# A nanobody against adenosylmethionine decarboxylase, mutant by mutant

The surface this nanobody covers on the adenosylmethionine decarboxylase proenzyme from Magnetococcaceae is built mainly from two helical stretches and the loops beside them. It mixes exposed leucine and valine with a good deal of glutamine, offering both greasy spots and hydrogen-bonding partners. The structures and binding effects described here, however reasonable they look, are computed and not measured.

Target: MKIQQLIVDAYRCRGPLDDADLLIHSMTQAADLVGAQRVGEAQLRYVPHGVTAVLFLAESHILISTWPEHALAMVDVLLCNPQMNPYQAWQVMAQLLKPQGEVRFHEHIREIGAMPAQEKPFA

Starting nanobody: QVQLQESGGGLVQAGGSLRLSCAASGSTFVAYWMGWYRQAPGKLRELVAAINNNGGTFYADSVKGRFTISRDNAKNTVYLQMNSLKAEDTAVYYCNANTLRYGEFYDYWGQGTQVTVSS

Backbone model:
Amino acid sequence: MKIQQLIVDAYRCRGPLDDADLLIHSMTQAADLVGAQRVGEAQLRYVPHGVTAVLFLAESHILISTWPEHALAMVDVLLCNPQMNPYQAWQVMAQLLKPQGEVRFHEHIREIGAMPAQEKPFA
Amino acid sequence: QVQLQESGGGLVQAGGSLRLSCAASGSTFVAYWMGWYRQAPGKLRELVAAINNNGGTFYADSVKGRFTISRDNAKNTVYLQMNSLKAEDTAVYYCNANTLRYGEFYDYWGQGTQVTVSS
């Protein structure tokens, strides 16, 4: 089974990067929009600031780590249904995070099951 | 080539209603995601409402309870019913569609339709 992972580095965020409850709410909205089944959540608030939060999905997750002192949010959207577009989940979260700088995307396709055929490593 | 055509914008009094439509034309694509953004002069473009191909929806807090998004998958058309309009809803409204082709997601944007709410 192939699953999609979207990693997002969002710069110059003007949203409330230190409010774990709002961050989890946004992740909940993102999951609901893409049709992912929510099963739980966890959060950690750092001192003096910063949040790591995860929303557990039936077979995957949405995760955020923030650095308010750098206006930086790092988001990880892992979705196991190929019909679910992780960019849509990001678009919902971007409404809260309000990045004003660069938003970098890294996409990964991962396989669950038997070991894949070996590929030659990059040089 | 996919093209998006917005319609239904215009001038309306505060408290009034408008219904925006966005039809996707082109070959046989089906959008995973269709949505509406808006941009007022001097402001950043913001997501207003979105709907996925399974009927899941999103609304910005500023429009929740007043706006309703819906779609007709057979026509590749999305609708935005805008009720209880306020002056701050004045903006150019853009339709957006996202589709999957050859393992990659593609964004398509309409030309925009002006909504002006007078007090």

Numbering runs sequentially along each chain, with no antibody scheme. In the starting model, the binder's CDR1 lies against target Q88 and Q91, CDR2 covers target Q29, L33, V92 and Q95, and CDR3 reaches target N85 and Y87. The framework also hydrogen-bonds to target Q95. Every mutation is in the binder, and each mutant is compared with the working design, meaning the best one so far.

## 1. G56->Y + F58->Q

This pair of CDR2 mutations is predicted to be damaging. Binder G56 only grazes target L33, whereas F58 rests on target Q29, L33, V92 and Q95. The mutant has no reliable pose. Losing the ring over that greasy patch could be responsible, as could crowding by the tyrosine. The working design stays.

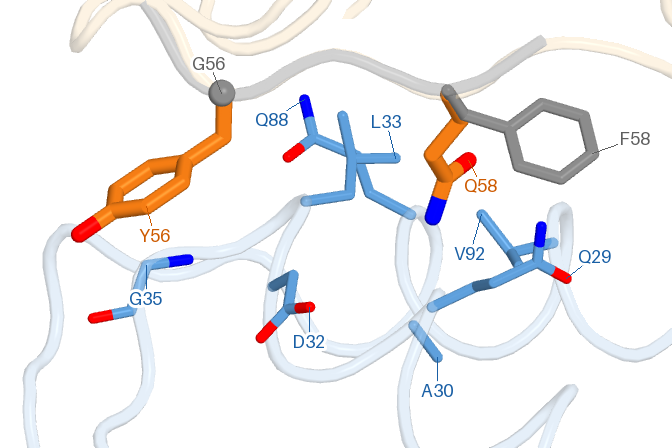
G56->Y + F58->Q laid onto the earlier pose near target Q29, L33 and V92, with old side chains gray, new ones orange and target residues blue. Each close-up shows one of several predicted models, with close polar atoms joined by dashes; only those that persist from model to model count as bonds in the text.

## 2. N98->S

N98->S, in CDR3, is also predicted to be damaging and is dropped. The asparagine hydrogen-bonds to target N85, and with serine the binder cannot be placed with confidence. Serine is polar too, but may be too short to reach that partner.

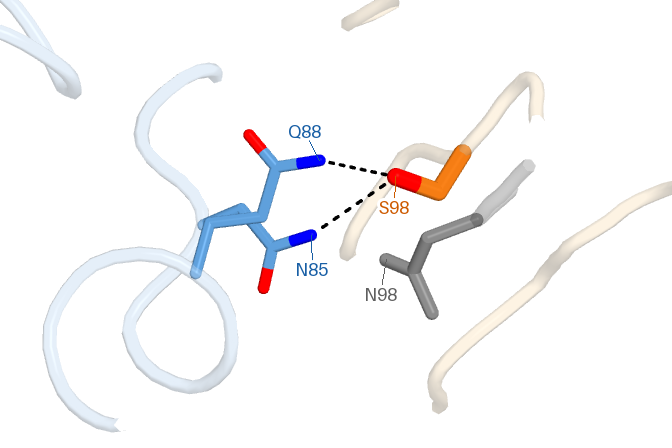
N98->S beside target N85 and Q88.

## 3. Y32->N + G56->N

Together, Y32->N in CDR1 and G56->N in CDR2 are predicted to be advantageous. Binder position 32 keeps its backbone hydrogen bond to target Q88, which needs no ring. The new N56 lies against target L33 and hydrogen-bonds to its backbone, as glycine's lack of a side chain never allowed. Elsewhere, binder L44 meets target R14 and K98, and binder D61 bonds to target H25. Credit cannot be divided between the mutations, and both enter the working design.

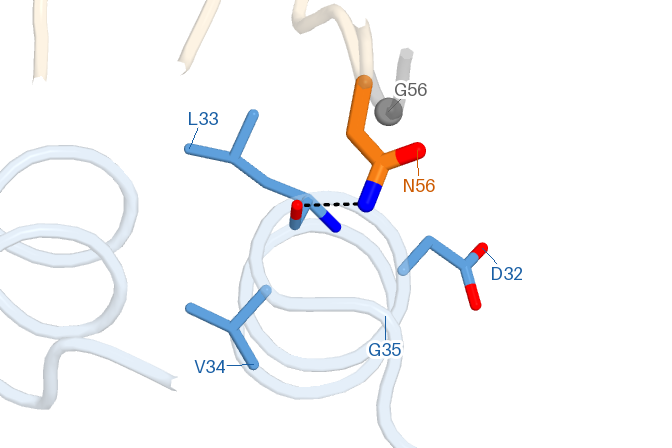
G56->N beside target D32, L33, V34 and G35.

## 4. W33->I

The prediction for W33->I in CDR1 is strongly advantageous. Tryptophan lies across target L33, Q88 and Q91; isoleucine keeps L33 and Q88, and the pose shifts. Framework L47 now settles on target Q91 and V92, while binder N32 trades its bond to target Q88 for one to the backbone of target Q83. Binder L44 leaves target R14 and K98. My reading is that a compact hydrophobic side chain lets the framework seat better against the helix. I33 is carried forward.

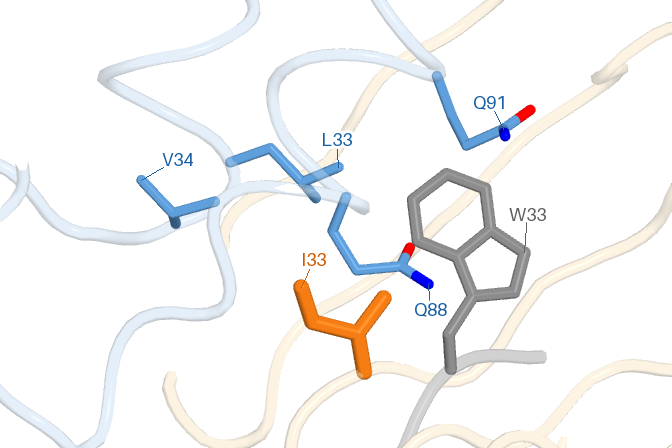
W33->I among target L33, V34, Q88 and Q91.

## 5. D107->Q

D107->Q in CDR3 is predicted to be very damaging. The aspartate hardly reaches target Q88, while glutamine makes a hydrogen bond to target Q91. Other bonds appear too, from binder N98 to target Q88 and from the binder L47 backbone to target Q95. But L47 no longer rests on target Q91, and binder A60 leaves target Q95. The added bonds apparently do not repay the lost packing, and D107 stays.

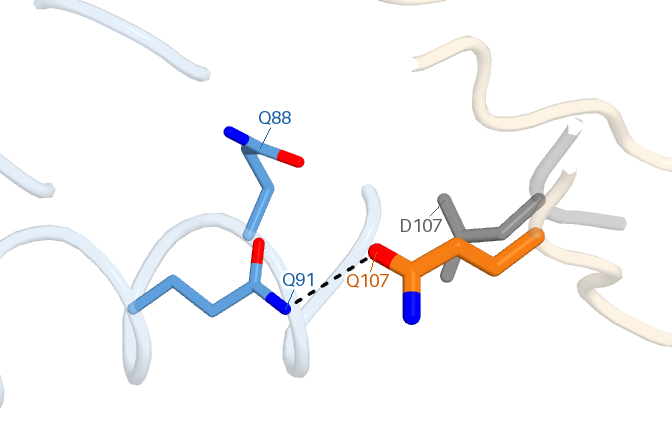
D107->Q near target Q88 and Q91.

## 6. F105->L

Making F105->L in CDR3 is predicted to be severely damaging. The phenylalanine spreads over Q83, M84 and N85 in a target loop, and the leucine mutant finds no convincing pose. Hydrophobicity alone seems insufficient here, so the ring is retained.

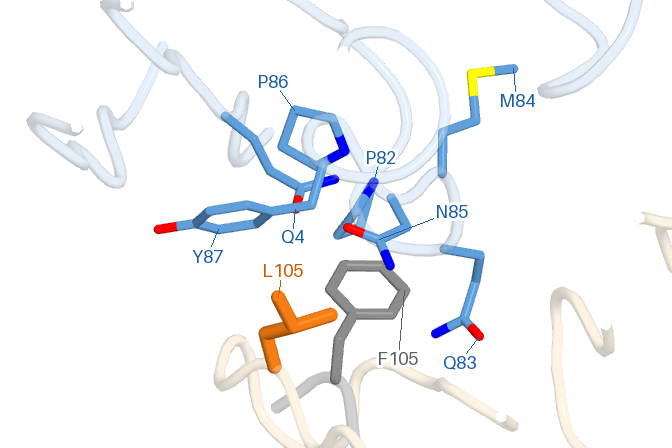
F105->L against the target stretch from P82 to Y87.

## 7. F105->I

With F105->I, the predicted effect is again very damaging. Isoleucine holds target N85 but gives up Q83 and M84, and a new contact between framework Y37 and target Q91 does not compensate. A branched side chain probably cannot cover the loop as a flat ring does. The mutant is set aside.

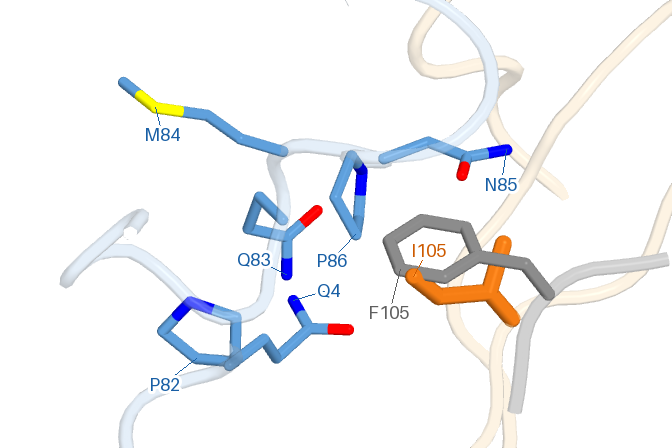
F105->I beside target Q83, M84 and N85.

## 8. F105->E

F105->E is predicted to be damaging, though less so than leucine or isoleucine. Glutamate abandons target Q83, M84 and N85 and lies against target Y87. Loss of loop coverage fits the result, but the contacts do not explain the milder penalty. F105 remains.

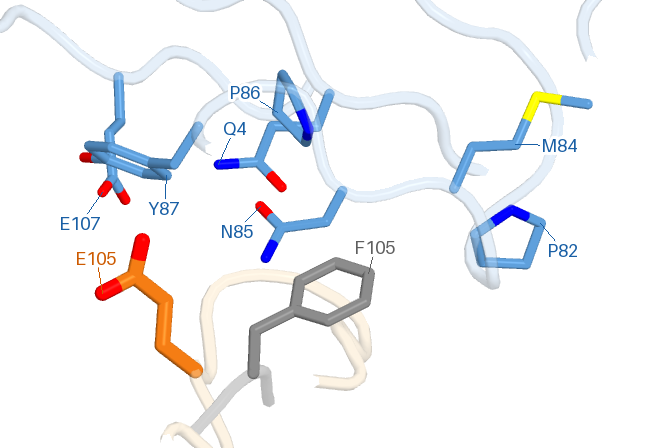
F105->E near target M84, N85 and Y87.

## 9. L100->T

For L100->T in CDR3, the prediction is advantageous. Both residues lean on target Q83, and the smaller, more polar threonine is a reasonable neighbour for a glutamine. The differences lie elsewhere: binder Y37 gains target Q91, binder F105 gains target P86, and binder N32 loses its bond to the target Q83 backbone. The benefit may therefore be indirect. T100 joins the working design.

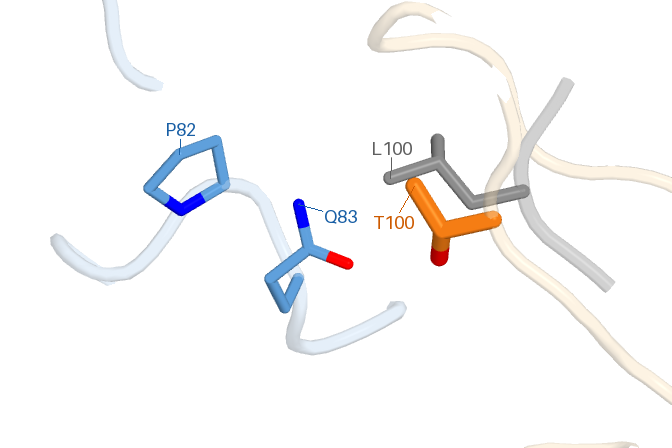
L100->T beside target P82 and Q83.

## 10. F58->L

Back in CDR2, F58->L is predicted to be highly damaging. Phenylalanine bridges target Q29 on one helix and V92 and Q95 on the other. Leucine touches target Q29, L33 and V92, but loses Q95, and the binder adopts a different pose. The ring's breadth may be what holds this part in register, and F58 stays.

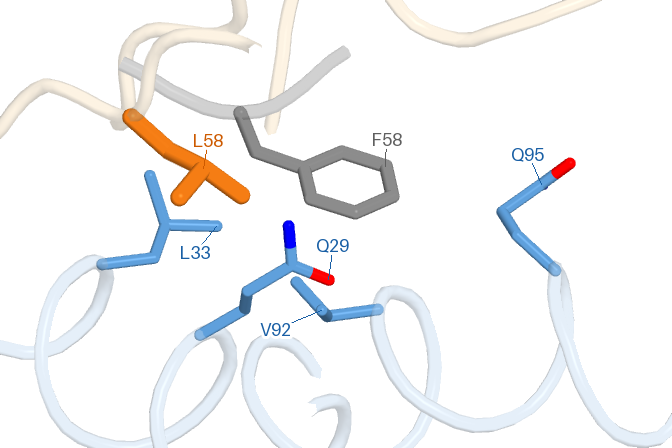
F58->L among target Q29, L33, V92 and Q95.

## 11. N52->F + F105->W

N52->F in CDR2 combined with F105->W in CDR3 is predicted to be very damaging. In the working design, N52 hydrogen-bonds to the backbone of target L33, and F105 covers target P82, M84, N85 and P86. No dependable pose emerges for the mutant. Phenylalanine cannot supply that side-chain bond, and tryptophan may be too large, but either could be the cause. Neither is kept.

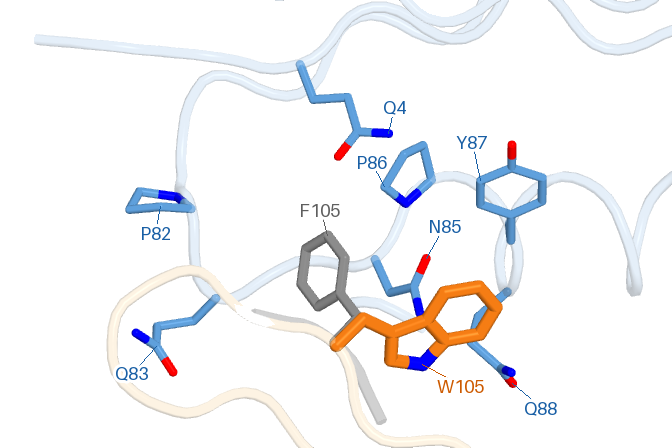
F105->W laid onto the earlier pose near target P82, N85 and P86.

## 12. F58->D

A strongly damaging effect is predicted for F58->D. The ring's packing against target Q29, V92 and Q95 gives way to an uncertain pose. A short carboxylate would cover little of this patch and be costly to bury beside a valine. The working design is unchanged.

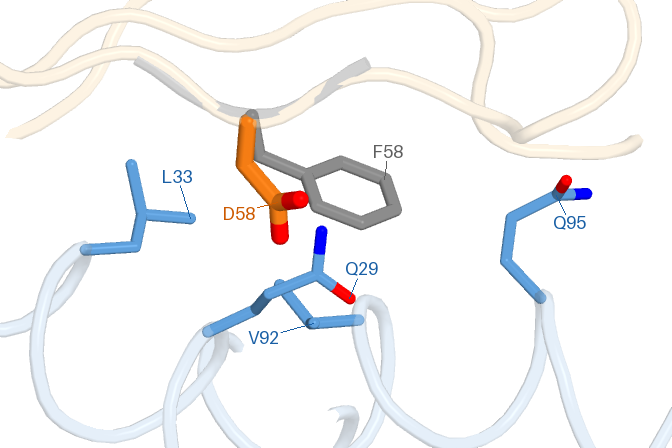
F58->D laid onto the earlier pose among target Q29, L33, V92 and Q95.

## 13. I33->T + Y102->S

The combination of I33->T in CDR1 and Y102->S in CDR3 is predicted to be severely damaging. Binder I33 nestles against target L33, V34 and Q88, whereas threonine only brushes target Q88 and Q91. The pose shifts, and despite some new contacts, the binder loses Y37 on target Q91, F58 on target Q95, and the N56 bond to the target D32 backbone. Binder position 102 has no consistent contact in either form. Lost hydrophobic packing at 33 is the natural suspect, though the tyrosine could help shape CDR3. Both mutations are discarded.

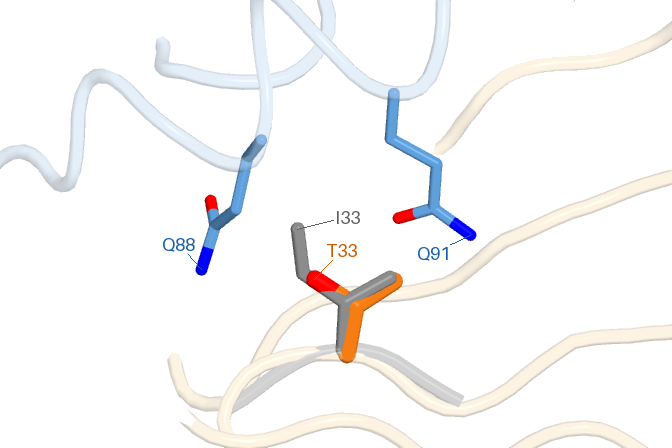
I33->T near target Q88 and Q91, with the old binder laid onto the new pose.

## 14. N52->D + F58->Y

Although chemically modest, N52->D + F58->Y in CDR2 is predicted to be very damaging and leaves no trustworthy pose. Aspartate lacks the amide donor that binder N52 probably offers the target L33 backbone. Tyrosine adds a hydroxyl to the ring lying on target Q29, V92 and Q95, where there may be no room for it. The two effects cannot be separated, and neither mutation is adopted.

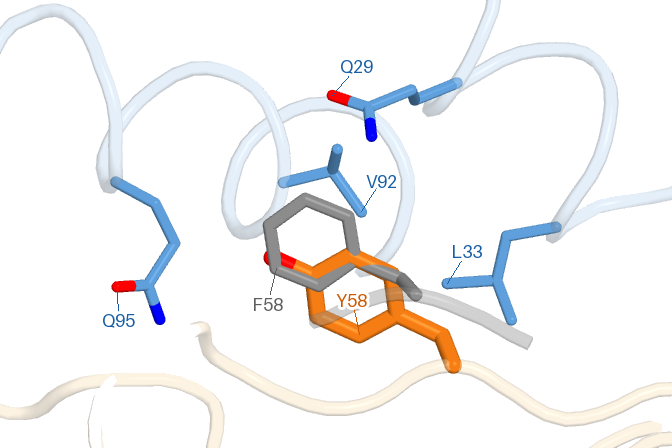
F58->Y among target Q29, L33, V92 and Q95.

## 15. F105->N + D107->Q

In CDR3, F105->N + D107->Q comes out as strongly damaging in the prediction. Asparagine keeps target N85 and bonds to Q4 on a target strand, but surrenders the ring's contacts with target P82, M84 and P86. Binder position 107 still just skims target Q88, while binder N96 gains a bond to it. Once more, new hydrogen bonds accompany lost packing. D107->Q was unfavorable on its own earlier, so both mutations may contribute, and both are dropped.

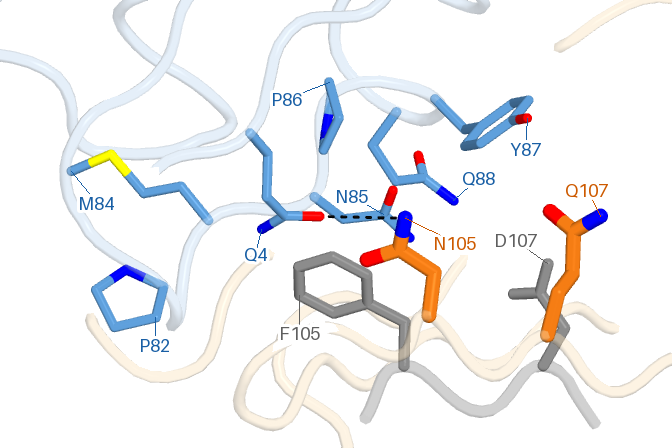
F105->N + D107->Q near target Q4, P82, N85 and Q88.

## 16. N98->D + T100->L

The CDR3 pair N98->D + T100->L is predicted to be advantageous. Aspartate preserves the hydrogen bond to target N85 and the contact with target Q88. The restored leucine only grazes target P82 and Q83, and binder F105 regains target Q83.

This mutant differs from mutant 4 only by N98->D and surpasses it, so aspartate is favored when position 100 is leucine. A carboxylate of asparagine's length may accept the bond from target N85 more strongly. Both mutations go into the working design.

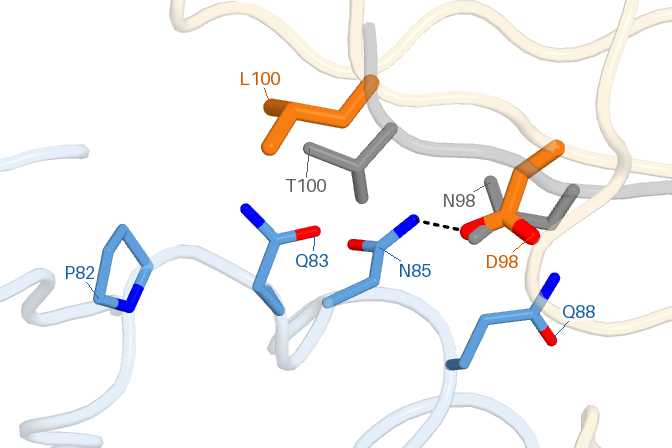
N98->D + T100->L beside target P82, Q83, N85 and Q88.

## 17. T57->I + F58->W

T57->I + F58->W in CDR2 is predicted to be damaging. Binder position 57 loses its faint contact with target L33. Tryptophan keeps target Q29, V92 and Q95 and adds L33, but the framework rearranges: binder L47 moves from target V92 to Q95, L44 leaves target Q100, and A60 leaves target Q95. The larger ring may disturb the neighbouring packing, although the isoleucine could share the blame. Neither is retained.

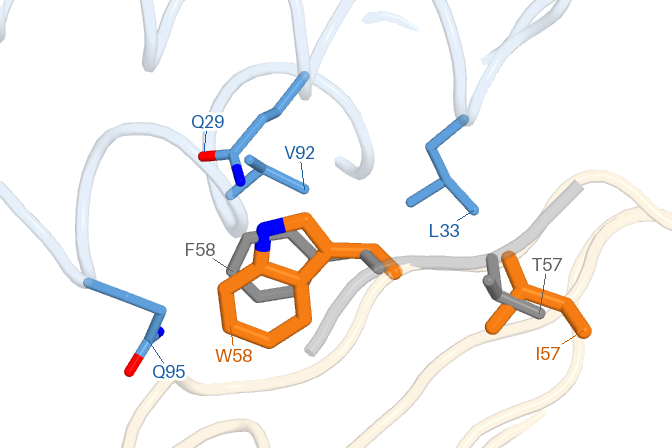
T57->I + F58->W near target Q29, L33, V92 and Q95.

## What this target wants from a binder

The best design is mutant 16, which carries Y32->N, W33->I, G56->N and N98->D. It has a confidently modelled interface and is predicted to bind far better than the starting nanobody.

Final nanobody: QVQLQESGGGLVQAGGSLRLSCAASGSTFVANIMGWYRQAPGKLRELVAAINNNGNTFYADSVKGRFTISRDNAKNTVYLQMNSLKAEDTAVYYCNADTLRYGEFYDYWGQGTQVTVSS

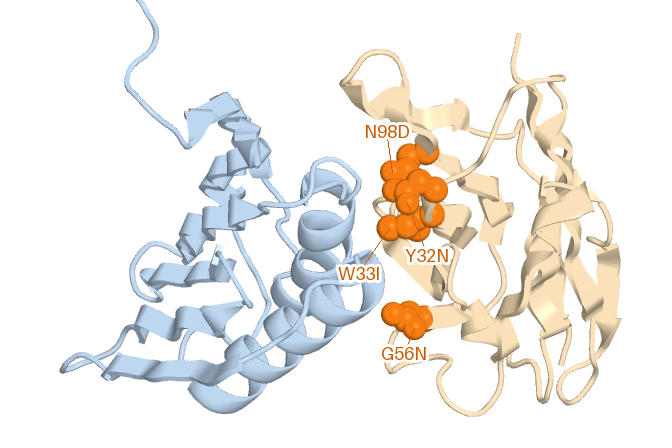
The final complex, with the target pale blue, the binder pale orange and side chains that differ from the start shown as orange spheres.

The predictions favor a compact hydrophobic residue at binder position 33, against target L33, V34 and Q88, and phenylalanine at both 58 and 105. F58 spans target Q29, V92 and Q95, while F105 covers the target loop from Q83 to N85. Every mutant replacing either ring fares worse, although tyrosine and tryptophan appear only alongside other mutations.

Around this packing, the models favor short polar side chains with well-placed partners. Binder N52 and N56 bond to the backbone of target L33 and D32 respectively, binder D98 to target N85, and binder N96 to target Q88. The framework contributes too, with Y37 on target Q91, L47 on target Q91 and V92, A60 on target Q95, and L44 on target Q100.

On these predictions, the things to avoid are tryptophan's bulk at binder position 33, serine at 98, glutamine at 107, and aliphatic or charged substitutes for the two rings. An extra hydrogen bond is not expected to help when it costs the packing around it.